# Side-chain swaps in a nanobody against the EIIB domain of a sugar transporter

Target, the EIIB type-1 domain of the Klebsiella pneumoniae N-acetylglucosamine-specific PTS component EIICBA: TQLATSYIAAVGGTDNLKAIDACITRLRLTVGDSAKVNDAACKRLGASGVVKLNKQTIQVIVGAKAESIGDEMKKVVTRGPVA

Starting nanobody: QVQLQESGGGLVQAGGSLRLSCAASGNISSIDTTGWYRQAPGKERELVASIRRYGNTYYADSVKGRFTISRDNAKNTVYLQMNSLKPEDTAVYYCAASSWYPIGYTVRDESYYDYWGQGTQVTVSS

Predicted complex (target, then binder):
Amino acid sequence: TQLATSYIAAVGGTDNLKAIDACITRLRLTVGDSAKVNDAACKRLGASGVVKLNKQTIQVIVGAKAESIGDEMKKVVTRGPVA
Amino acid sequence: QVQLQESGGGLVQAGGSLRLSCAASGNISSIDTTGWYRQAPGKERELVASIRRYGNTYYADSVKGRFTISRDNAKNTVYLQMNSLKPEDTAVYYCAASSWYPIGYTVRDESYYDYWGQGTQVTVSS
């Protein structure tokens, strides 16, 4: 889960994440502010790119591990409180 | 597509209990969040409780301590146990499901819920 924690940080931390979904090769994320998403950090973690669809919607292209990375991210954020 | 079927509604006296069931069918592997909404006559629909794939739950303040949401993964069914019912709990209860995994306050955002049941009536008499 270290990789999942690193992706969470790279996209601006749990405070910036609103929702997570994973497709075959992509993490689909809604965020508070896409400007807080660090493209370079995502790429250092192995992503081939970050698509910022608008201020609140992004996709991180992570390849075939997208579903496993997404599942681990969901588990990490679940340890925090639900508002 | 996902289909949701509610059951367990009915008439109950104040102080009583009911258990609602929401059975899911279809492409259920995509569901990450299931919630129960209710809508009383003349009121806006409100989220009552939700449960995410990995077990964390949300409850509206008006039902905390009285309602419990739970999930049976083997039956693909989410339950709402409603105890200590009050006349103000009278409403149509809807099951809703989402492929999104919401974080924090986003769990309350109705626009994230893609699938809805037809509703089951709960009536609490005084």
């Amino acid at each position: 889960t270290q990789l999942a924690t690193s992706y969470i940080a790279a996209v601006g931390g749990t405070d910036n994440l609103k929702a997570i979904d994973a497709c075959i090769t992509r993490l689909r994320l809604t965020v508070g502010d896409s400007a807080k998403v660090n493209d370079a950090a995502c790429k250092r973690l192995g992503a081939s790119g970050v698509v910022k669809l608008n201020k609140q919607t992004i996709q991180v292209i992570v390849g075939a591990k997208a579903e496993s990375i997404g599942d681990e991210m969901k588990k990490v954020v679940t340890r925090g409180p639900v508002a | 597509q996902v289909q949701l079927q509610e059951s367990g509604g009915g008439l109950v006296q104040a102080g009583g209990s009911l258990r609602l069931s929401c059975a899911a069918s279809g492409n259920i592997s995509s569901i990450d969040t299931t919630g129960w909404y209710r809508q009383a006559p003349g009121k806006e629909r409100e989220l009552v409780a939700s449960i995410r794939r990995y077990g964390n739950t949300y409850y509206a303040d008006s039902v905390k301590g009285r309602f419990t949401i739970s999930r049976d993964n083997a039956k693909n069914t989410v339950y709402l146990q409603m105890n200590s019912l009050k006349p103000e709990d009278t409403a149509v209860y809807y099951c809703a499901a989402s492929s999104w995994y919401p974080i924090g306050y986003t769990v309350r955002d109705e626009s994230y819920y893609d699938y809805w049941g037809q509703g089951t009536q709960v009536t609490v008499s005084s």

The site on the target comprised strand residues Lys18 to Asp21 and Arg28 to Thr30, neighbouring loop residues such as Leu17, and a helical face running from Asp71 to Arg79. Numbering was sequential along each chain, with no antibody scheme applied. All structures were modelled, and every verdict on binding came from a prediction about the interface rather than a measurement. Each mutant was built from and compared with the template, the best design up to that point.

## Aromatic residues facing the helix

The swap p.Tyr101Trp in CDR3 was predicted to be severely damaging. The binder's Tyr101 had formed a backbone-to-backbone hydrogen bond with target Ile20, packed against Ile20, Lys74 and Val77, and hydrogen-bonded to Thr78. Tryptophan gave no reliable model of the complex, perhaps because its larger ring could not reproduce that arrangement.

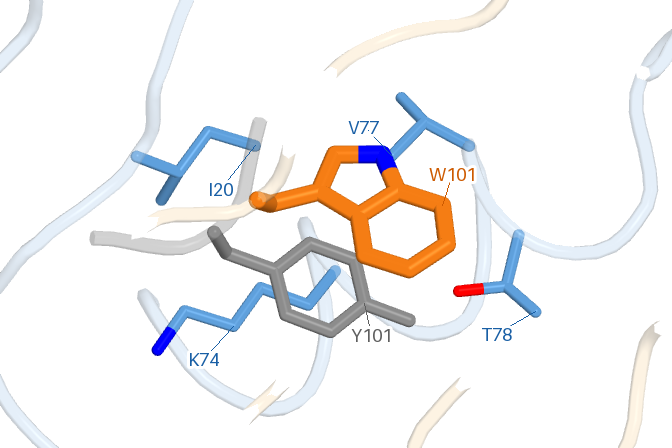
The p.Tyr101Trp swap beside target Ile20, Lys74, Val77 and Thr78, with the old side chain gray, the new one orange and target residues blue. The close-ups each come from a single predicted structure, whose polar contacts are dashed; the discussion ignores those that don't recur across predictions.

With p.Tyr54His in CDR2, the modelled interface deteriorated sharply. The tyrosine had rested against target Lys74 and Lys75, whose long carbon chains can support an aromatic ring. The histidine mutant could not be placed with confidence, suggesting that a smaller, more polar ring covered them poorly.

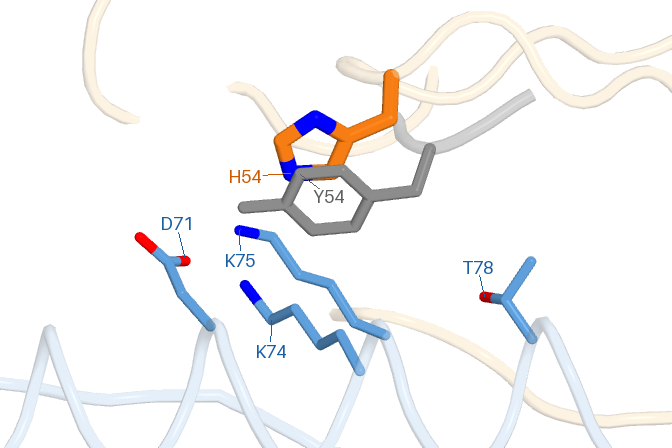
Binder position 54 in p.Tyr54His, with target Asp71, Lys74, Lys75 and Thr78.

The p.Tyr101Ile mutant brought a large predicted loss, and its binding position was uncertain. Isoleucine remained hydrophobic, but had neither the flat ring that had lain against target Ile20, Lys74 and Val77 nor a polar group for Thr78.

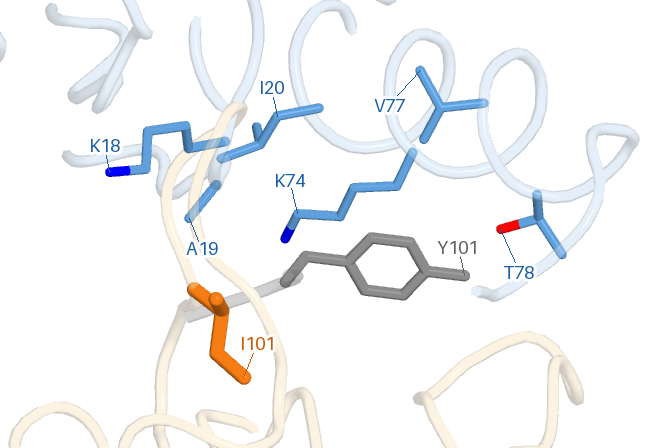
The p.Tyr101Ile mutant laid onto the template's pose, near target Ile20, Lys74, Val77 and Thr78.

## Around the rim of the site

In CDR3, p.Pro102Met was expected to reduce affinity. Proline and methionine both merely grazed target Lys18 and Ala19, and the binder's Tyr54 gained packing against target Thr78. These contacts did not explain the loss.

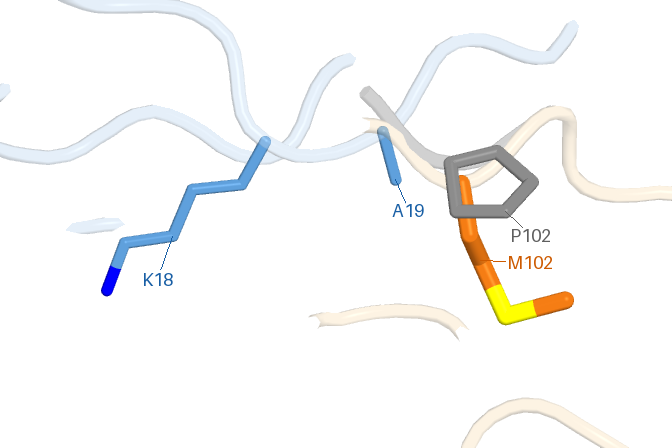
The p.Pro102Met swap next to target Lys18 and Ala19.

Further along CDR3, p.Tyr105Ile was predicted to be tolerated. Tyrosine had packed against target Ala83, whereas isoleucine made no persistent contact, so that packing appeared to contribute little. The template kept Tyr105.

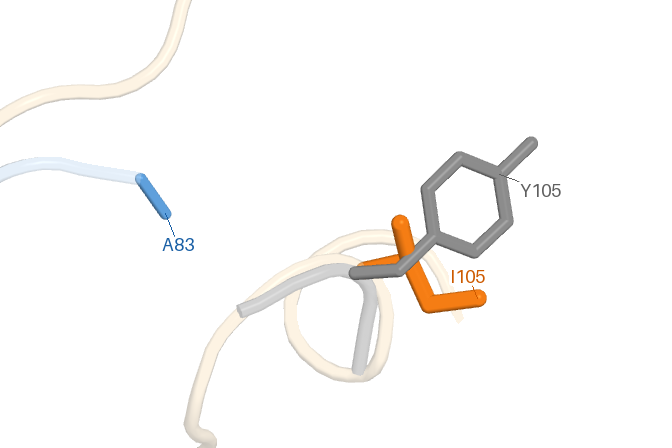
Binder position 105 in p.Tyr105Ile, with target Ala83.

The CDR2 swap p.Tyr58His left the modelled interface about as good as before. Packing against target Val82 and Ala83 disappeared without a lasting replacement, again suggesting that this end of the target chain offered little. The swap was not retained.

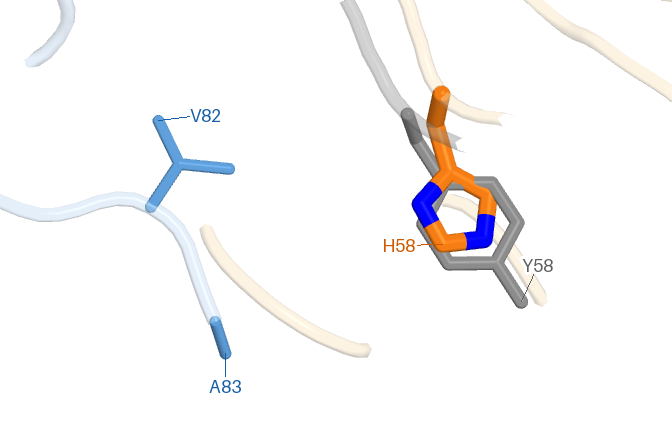
The p.Tyr58His swap alongside target Val82 and Ala83.

A predicted gain came from p.Asn56Gly, also in CDR2. Asparagine had hydrogen-bonded to the backbone of target Thr78 and packed against Thr78 and Val82, while glycine only brushed Thr78. Fewer contacts could not themselves account for the gain, but glycine's backbone freedom may have let the loop settle more comfortably. This mutant became the template.

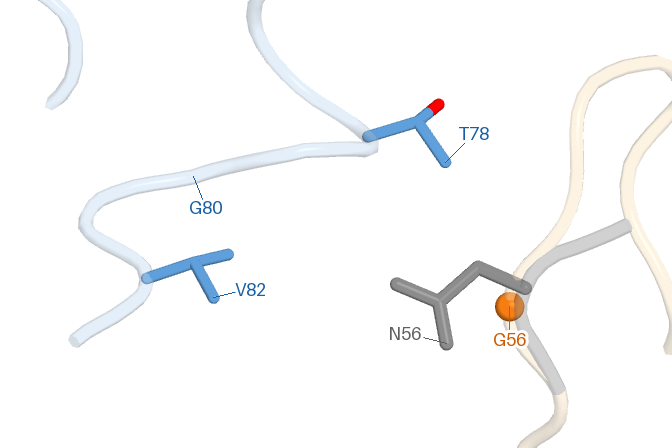
The p.Asn56Gly swap near target Thr78, Gly80 and Val82.

## CDR3 between strand and helix

On the Gly56 template, p.Tyr101Asn was predicted to be highly damaging. No dependable complex emerged. Asparagine can form hydrogen bonds, but was probably too short to reach target Thr78 while also covering Ile20, Lys74 and Val77 as tyrosine had.

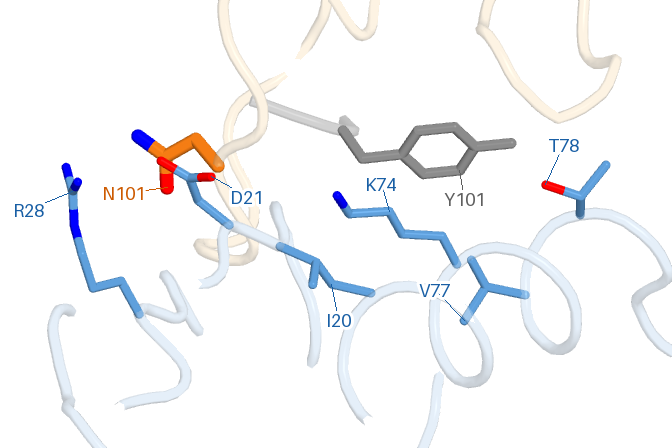
The p.Tyr101Asn mutant superimposed on the template's pose, with target Ile20, Lys74, Val77 and Thr78.

The p.Tyr101Phe swap was expected to reduce affinity greatly. Phenylalanine preserved the backbone bond to target Ile20 and the packing against Ile20, Lys74 and Val77, but lost the hydrogen bond to Thr78. Elsewhere, binder Trp100 left target Thr30, and binder Asp32 no longer sat near the like charge of target Asp21. Because the swap removed only a hydroxyl, it pointed to that group and its bond to Thr78 as central to tyrosine's value.

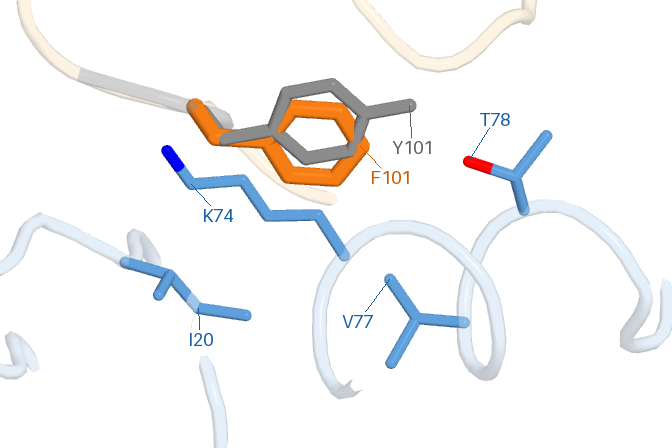
The p.Tyr101Phe swap among target Ile20, Lys74, Val77 and Thr78.

Another heavy predicted loss followed p.Tyr101Leu. The model found no convincing placement for the nanobody. Like isoleucine, leucine offered a hydrophobic surface for target Ile20 and Val77 but nothing to bond with Thr78.

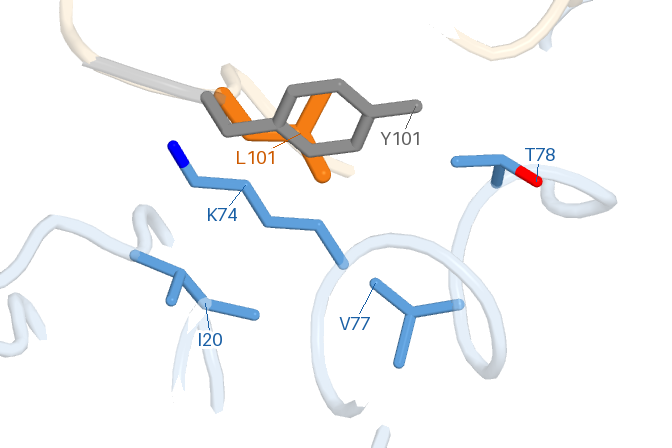
Binder position 101 in p.Tyr101Leu, with target Ile20, Lys74, Val77 and Thr78.

The modelled interface deteriorated greatly with p.Trp100Tyr. Tryptophan had spread over target Ala19, Ile20, Asp21, Arg28, Leu29 and Thr30, whereas tyrosine packed only against Ala19 and Asp21. The binder's Tyr112 also lost its packing against Thr30. The broad indole ring seemed necessary to span both strands.

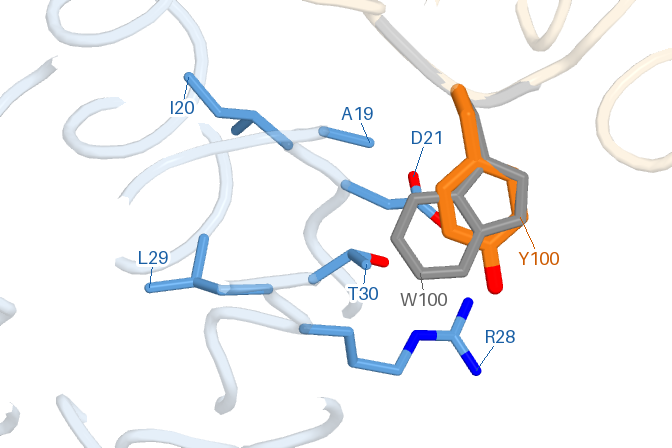
The p.Trp100Tyr swap over target Ala19 to Asp21 and Arg28 to Thr30.

## The strand edge near Lys18 and Thr30

The p.Pro102Leu swap was predicted to be advantageous. Leucine, like proline, had only glancing contact with target Lys18 and Ala19. Around it, binder Tyr105 gained packing against Lys18, while Trp100 lost Thr30 and Tyr112 lost Ala19. The loop may have shifted favorably, but removing proline could not be the whole reason, since methionine had brought a predicted loss on the earlier template. Leu102 joined Gly56 in the template.

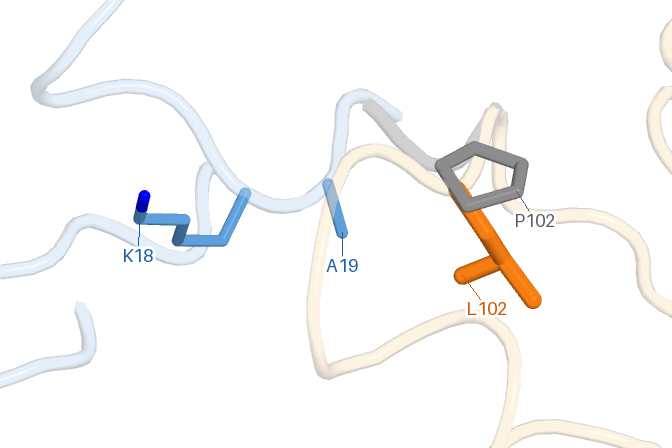
The p.Pro102Leu swap beside target Lys18 and Ala19.

With p.Tyr112Arg in CDR3, the modelled interface improved. Arginine hydrogen-bonded to target Thr30 and packed against it, just as tyrosine had. Both are long side chains with polar tips, and the contacts did not reveal why arginine fared better. Arg112 was carried forward.

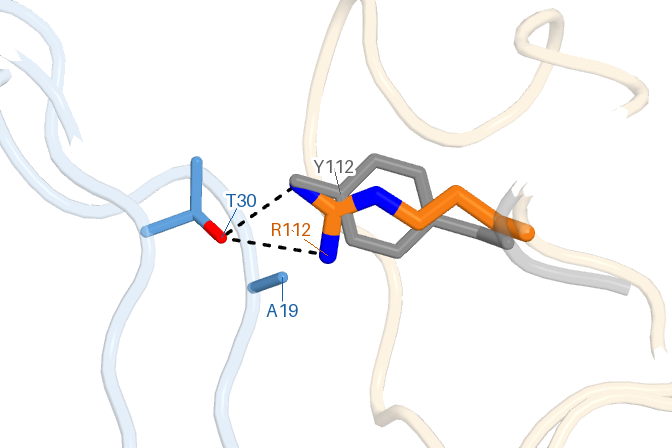
The p.Tyr112Arg swap near target Ala19 and Thr30.

## CDR3 contacts with Thr78 and Thr30

Repeated on the template carrying Gly56, Leu102 and Arg112, p.Tyr101Trp again produced a large predicted loss. Tyrosine's contacts with target Ile20, Lys74, Val77 and Thr78 gave way to an unreliable model. The intervening swaps had apparently not made the position any more accommodating.

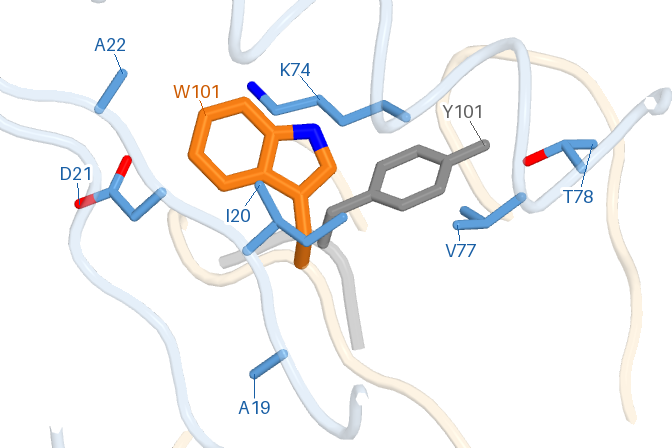
The p.Tyr101Trp mutant overlaid on the template's pose, with target Ile20, Asp21, Lys74, Val77 and Thr78.

The p.Tyr101Arg mutant was expected to reduce affinity severely, and it yielded no trustworthy binding position. Arginine had length and hydrogen-bond donors, but would have brought a flexible, positively charged group next to target Lys74 and the hydrophobic Ile20 and Val77, probably a poor match.

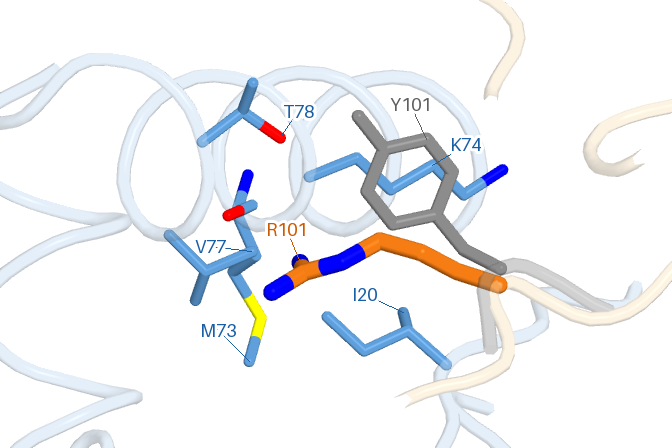
The p.Tyr101Arg mutant placed on the template's pose, near target Ile20, Met73, Lys74, Val77 and Thr78.

The p.Arg112Thr swap was predicted to be damaging. The hydrogen bond and packing with target Thr30 vanished, and threonine made no steady contact, although binder Ile103 gained packing against target Val77. Threonine was probably too short to bridge a gap that tyrosine and arginine had both crossed. The template kept Arg112.

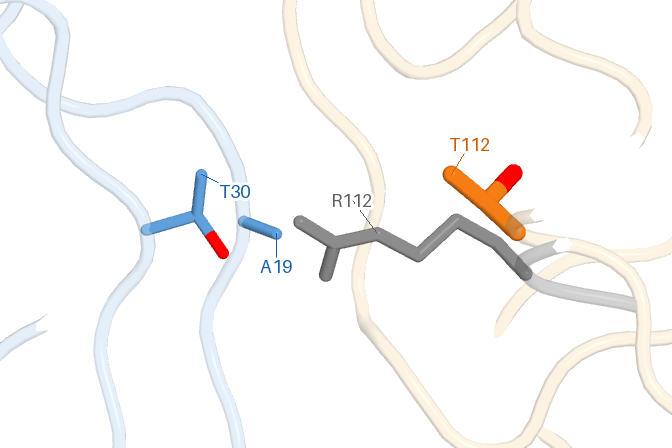
Binder position 112 in p.Arg112Thr, with target Ala19 and Thr30.

## The resulting design and the target's preferences

The best design carried p.Asn56Gly + p.Pro102Leu + p.Tyr112Arg. Its interface was modelled with confidence and represented a large predicted gain over the start.

Final nanobody: QVQLQESGGGLVQAGGSLRLSCAASGNISSIDTTGWYRQAPGKERELVASIRRYGGTYYADSVKGRFTISRDNAKNTVYLQMNSLKPEDTAVYYCAASSWYLIGYTVRDESRYDYWGQGTQVTVSS

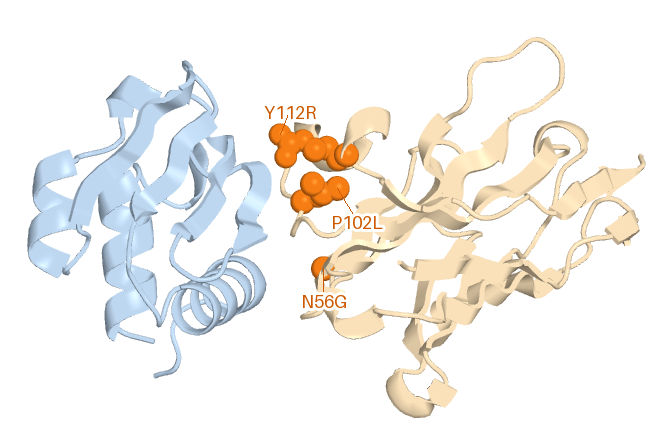
The whole final complex, with the target pale blue, the binder pale orange and the side chains that differ from the start as orange spheres.

The predictions favored an interface built on the binder's Trp100, Tyr101 and Tyr54. Position 100 called for a broad ring across the target strands, from Ala19 to Asp21 and over Arg28 and Leu29. Position 101 called for tyrosine, with its ring against Ile20, Lys74 and Val77 and its hydroxyl available to Thr78. Tyr54 packed on the helix and, in the final model, also hydrogen-bonded to target Asp71 and, through a backbone bond, to Arg79.

Binder Ile103 and Thr106 held the backbone of target Lys18, and binder Asp32 formed a salt bridge with target Lys74, though none of these was swapped. At the rim, the predictions favored glycine at binder position 56, leucine at 102 and a long, polar-tipped side chain at 112 to reach target Thr30, with arginine the best tried. Contacts with target Val82 and Ala83 appeared dispensable. The predictions argued against smaller rings at 54 or 100, methionine at 102, a short side chain at 112, and every replacement tried for Tyr101, even phenylalanine.